Student: The target is a rhodanese domain-containing protein from Pseudomonadota, and the binder is an antibody Fv.

Target: MTQNQDPAVHEISVDEFDEFIENHETLVILDVREPAEHAAAHIPRSVNVPLDLLAAAATAGTPTTNPALAGAREKTIVIYCADGSTSRKAVALLQARGFERVYCLAGGLAHWRAAGQAVIAEDA

Starting design: VH: QVQLVESGGGVVQPGRSLRLSCAASGFTLSSQLIHWVRQAPGKGLEWVAVILGDGEPTYYTDSVKGRFTISRDNSKNTLYLQMNTLRAEDTAVYYCARFPLTESDSEDPEEDVWGKGTTVTVSS VL: DIQMTQSPSSLSASVGDRVTITCRASQSIFFLVNWYQQKPGKAPKLLIYAADFLASGVPSRFSGSGSGTDFTLTISSLQPEDFATYYCQQFEQFPWTFGGGTKVEIK

How does this design sit?

Tutor: The structures are model-generated, and all binding effects are predicted from those interfaces, not measured. Numbering is sequential along each chain, with HC marking the antibody's heavy chain and LC its light chain.

The Fv lies against a target helix that includes Arg88 through Arg97. LC Phe31 and LC Asp52 meet target Arg88, while LC Phe91 and LC Trp96 cover target Ala96. LC Phe30, LC Leu32 and LC Glu92 reach target His10 on a neighbouring loop. The heavy chain touches target Ala96 and Arg97.

Student: What does LC p.Phe91Tyr do in CDR-L3?

Tutor: It comes out far behind in the prediction, so the start remains the running best. LC Phe91 rests on target Ala92 and Ala96, whereas the tyrosine variant cannot be placed reliably. Alanine side chains offer no hydrogen-bond partner, so the added hydroxyl may be costly to bury, or may simply not fit.

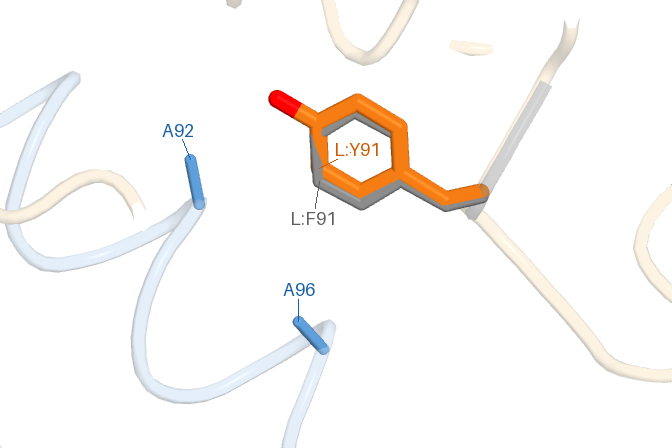
LC p.Phe91Tyr is overlaid on the earlier pose, with the old side chain gray, the new one orange, and target Ala92 and Ala96 blue. Dashes in these pictures mark polar contacts in a single prediction; the description keeps to bonds found in a majority of the models.

Student: What about HC p.Ser31Asn in CDR-H1 together with HC p.Asp105Asn in CDR-H3?

Tutor: This variant is expected to be a stronger binder and becomes the running best. HC Ser31 has a backbone hydrogen bond to target Arg97; the asparagine only grazes target Thr59, Ala60 and Thr62. HC position 105 loses its negative charge but has no stable contact either way. The pose shifts, bringing LC Phe30 onto target Arg88 and LC Phe91 onto target Gln95, while some other packing is lost. Neither edit can be credited alone.

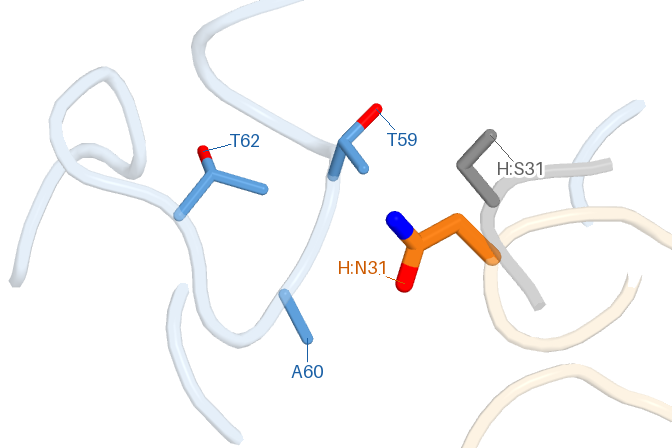
HC p.Ser31Asn is shown with target Thr59, Ala60 and Thr62.

Student: And HC p.Ser104Asn, in CDR-H3?

Tutor: The prediction is about level, and the running best stays. The serine touches target Asp52, while the asparagine finds no lasting partner, which suggests that this contact matters little.

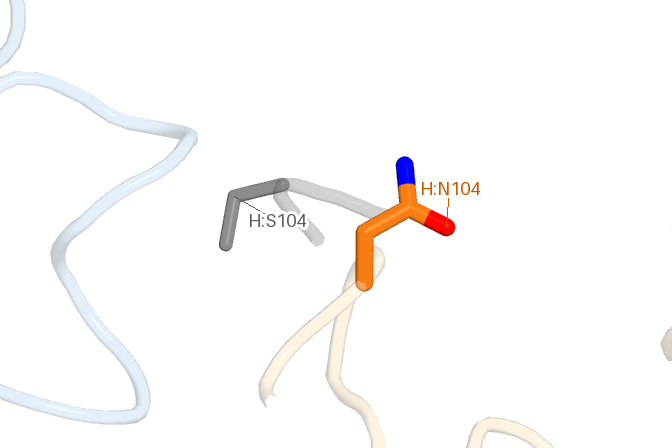
HC p.Ser104Asn is shown with no target residue near enough to draw.

Student: How does LC p.Phe31Glu fare in CDR-L1?

Tutor: A much weaker binder is expected, so the edit is dropped. The phenylalanine lies against target Arg88, and with glutamate the model settles on no trustworthy pose. An acid beside arginine looks attractive, but arginine also offers a hydrocarbon stem and a flat face, and packing against those seems to matter more here.

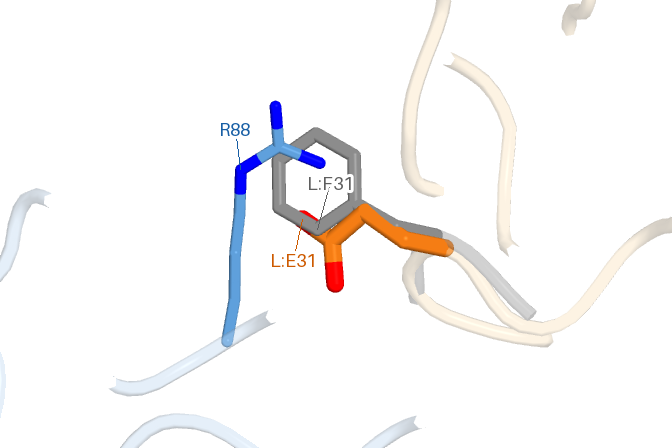
LC p.Phe31Glu is overlaid on the earlier pose beside target Arg88.

Student: What follows from HC p.Asp54Ser in CDR-H2?

Tutor: It comes out behind in the prediction and is not kept. Neither residue holds a steady contact with the target. Nearby HC Leu52 leaves target Arg73, and LC Tyr49 regains target Ala92, but these changes do not clearly explain the loss.

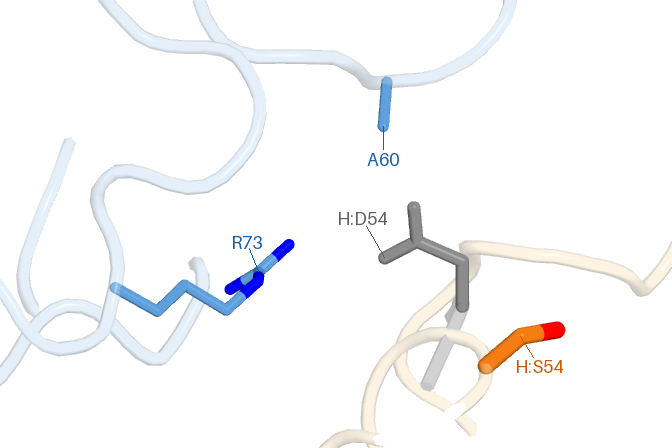
HC p.Asp54Ser is shown with target Ala60 and Arg73.

Student: What does the step with HC p.Leu33Ile, in CDR-H1, give?

Tutor: It comes out far ahead in the prediction and becomes the running best. Both isomers lean on target Arg97. The gains lie elsewhere: HC Leu101 forms a backbone hydrogen bond to that arginine, and LC Tyr49 hydrogen-bonds to target Lys89. Isoleucine branches closer to the backbone, which may help seat the neighbouring CDR-H3 loop.

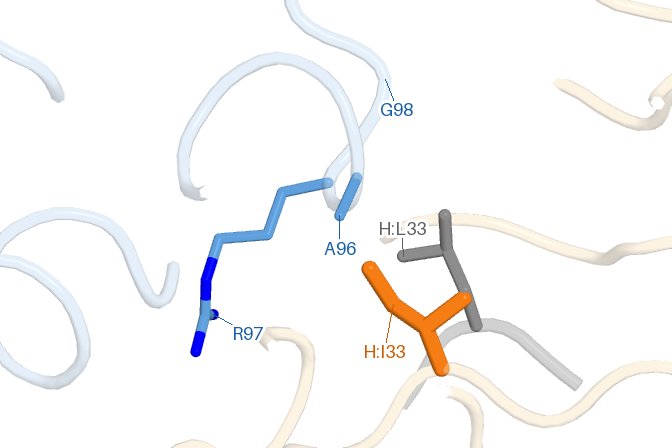
HC p.Leu33Ile appears with target Ala96, Arg97 and Gly98.

Student: And HC p.Thr102Phe in CDR-H3?

Tutor: That is expected to be a much weaker binder, so threonine stays. Threonine sits on target Ala96, while the ring lies on target Ala92 and Leu93 in a shifted pose. HC Leu101 and HC Glu103 both lose their backbone hydrogen bonds to target Arg97. The extra bulk probably pushes the loop out of position.

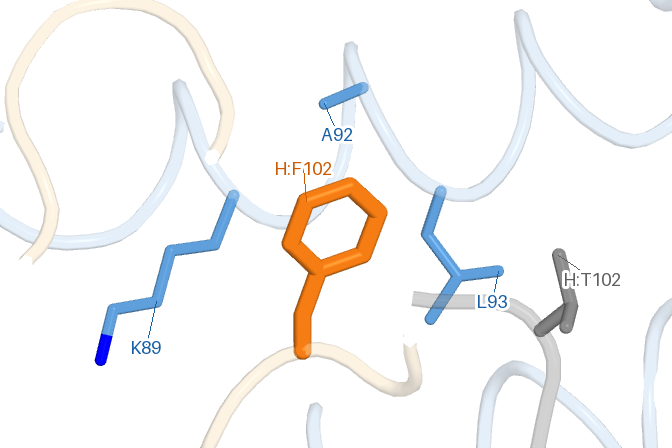
HC p.Thr102Phe is shown with target Lys89, Ala92 and Leu93.

Student: What happens with LC p.Asp52Glu in CDR-L2?

Tutor: In the prediction it falls far behind, and the running best is unchanged. Both acids form a salt bridge with target Arg88. However, the hydrogen bonds gained with HC Ile33 disappear, and LC Phe30 leaves target Cys104. Accommodating the longer side chain may nudge the rest of the interface out of register.

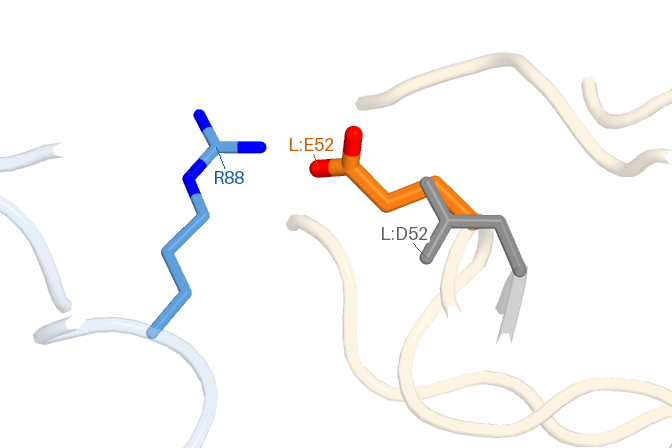
LC p.Asp52Glu appears beside target Arg88.

Student: How about LC p.Glu92Leu in CDR-L3?

Tutor: It is expected to be a weaker binder and is set aside. Glutamate both touches target His10 and hydrogen-bonds to it; leucine keeps only the packing. LC Phe30 also loses target Arg88 and Val91, although LC Phe31 picks up the latter. The histidine appears to favor a polar partner here.

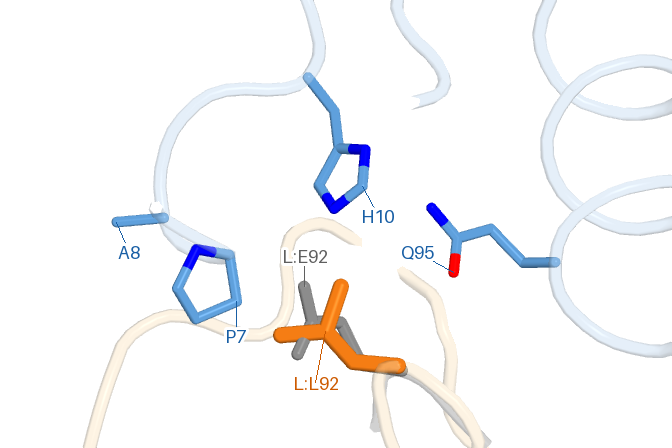
LC p.Glu92Leu is shown with target Pro7, Ala8, His10 and Gln95.

Student: What does LC p.Phe30Leu do in CDR-L1?

Tutor: The prediction puts it far behind, so phenylalanine is retained. The ring spans target His10, Glu11, Arg88, Val91 and Cys104, whereas leucine merely brushes target Ala8 and His10. The pose moves, and LC Leu32 loses target His10 too. Hydrophobicity alone seems insufficient where a broad ring bridges loop, helix and strand.

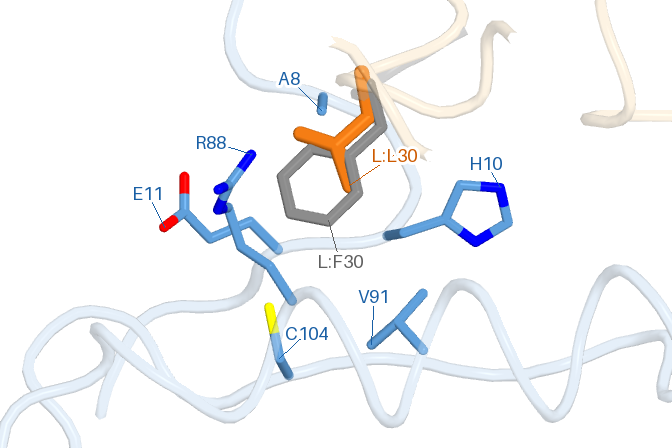
LC p.Phe30Leu appears among target Ala8, His10, Glu11, Arg88, Val91 and Cys104.

Student: And HC p.Asn31Ser, which restores the starting residue?

Tutor: Predicted binding is essentially unchanged, and the running best keeps asparagine. HC Asn31 now rests on target Thr59, while serine only skims target Thr59 and Thr62. Asparagine therefore seems dispensable here. That hints at a role for HC p.Asp105Asn in the earlier pair, though the background has since changed.

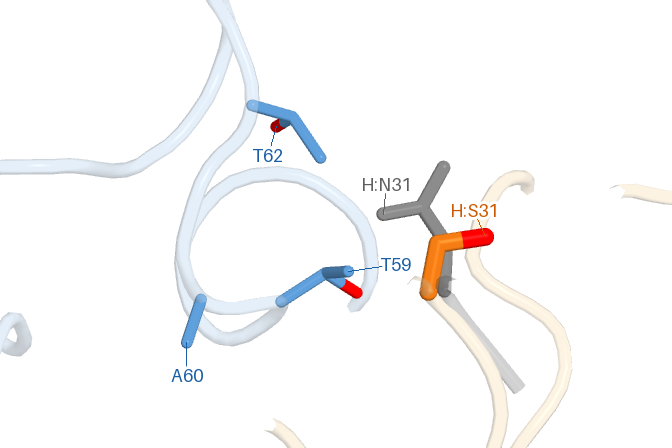
HC p.Asn31Ser is shown with target Thr59, Ala60 and Thr62.

Student: What comes of pairing HC p.Leu101Val with HC p.Ser104Tyr in CDR-H3?

Tutor: The pair comes out far behind in the prediction, and neither edit is carried forward. Beforehand, HC Leu101 covers target Ala92 and Leu93 and makes its backbone bond to target Arg97, while HC Ser104 touches target Thr59. The variant has no dependable pose. Valine may be too short or tyrosine too bulky, but this step cannot separate them.

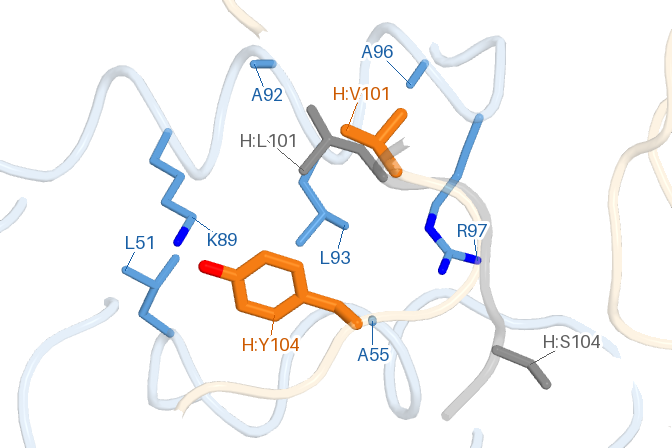
HC p.Leu101Val and HC p.Ser104Tyr are overlaid on the earlier pose near target Ala55, Ala92, Leu93 and Arg97.

Student: How does LC p.Phe31Ile fare in CDR-L1?

Tutor: It is expected to be a stronger binder and takes over as the running best. Isoleucine packs against target Arg88 as phenylalanine does. Taken with the glutamate result, this suggests a need for a nonpolar side chain, though not necessarily a ring. The contacts do not explain the gain: some disappear, including the salt bridge from LC Asp52 to target Arg88.

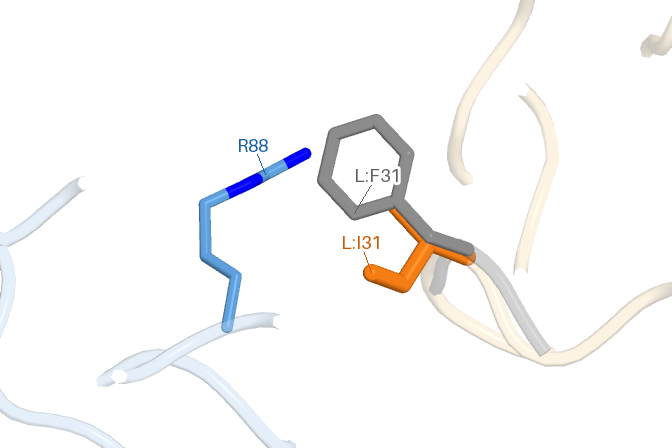
LC p.Phe31Ile appears beside target Arg88.

Student: What about HC p.Ser106Tyr in CDR-H3 together with LC p.Ile31Phe?

Tutor: Together they come out far behind in the prediction, so the running best stands. HC Ser106 scarcely reaches target Asp52 and Ala55; tyrosine presses on that aspartate, and the pose shifts. LC position 31 contacts target Arg88 either way. Undoing the favorable isoleucine probably costs something, and the bulky tyrosine may add to that, but it is not tested alone.

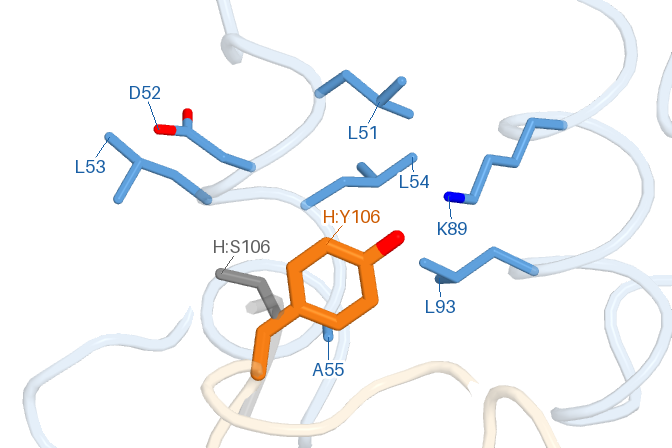
HC p.Ser106Tyr is shown with target residues including Asp52, Ala55, Lys89 and Leu93.

Student: Which design is best overall?

Tutor: The one carrying HC p.Ser31Asn, HC p.Leu33Ile, HC p.Asp105Asn and LC p.Phe31Ile. It comes out far ahead of the start in the prediction, with a confidently modelled interface.

Its sequence: VH: QVQLVESGGGVVQPGRSLRLSCAASGFTLSNQIIHWVRQAPGKGLEWVAVILGDGEPTYYTDSVKGRFTISRDNSKNTLYLQMNTLRAEDTAVYYCARFPLTESNSEDPEEDVWGKGTTVTVSS VL: DIQMTQSPSSLSASVGDRVTITCRASQSIFILVNWYQQKPGKAPKLLIYAADFLASGVPSRFSGSGSGTDFTLTISSLQPEDFATYYCQQFEQFPWTFGGGTKVEIK

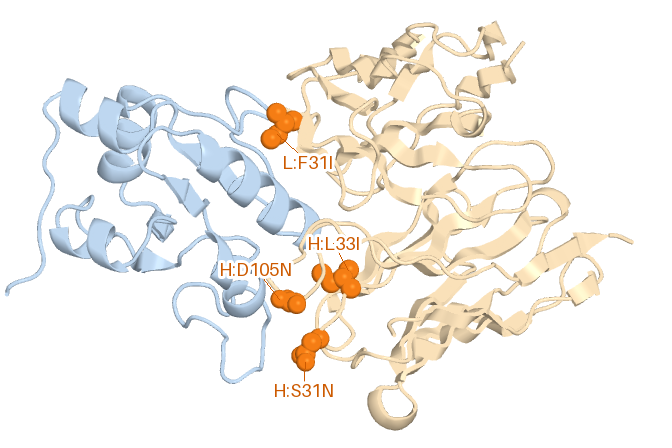
The whole complex shows the target in pale blue, the binder in pale orange, and side chains differing from the start as orange spheres.

Student: What does this target want from a binder?

Tutor: The predictions favor closely fitted nonpolar side chains along the target helix: LC Phe91 over Ala92 and Ala96, LC Ile31 against Arg88, and HC Ile33 against Arg97. Around target His10, they favor a broad ring at LC position 30 and a hydrogen-bonding partner such as LC Glu92. They also favor a CDR-H3 in which HC Leu101, HC Thr102 and HC Glu103 make backbone hydrogen bonds to target Arg97.

They disfavor a hydroxyl on LC Phe91, an acid at LC position 31, leucine at LC position 30 or 92, and a large ring at HC position 102. Aspartate is preferred over glutamate at LC position 52 and over serine at HC position 54, although neither preference is explained by a direct contact.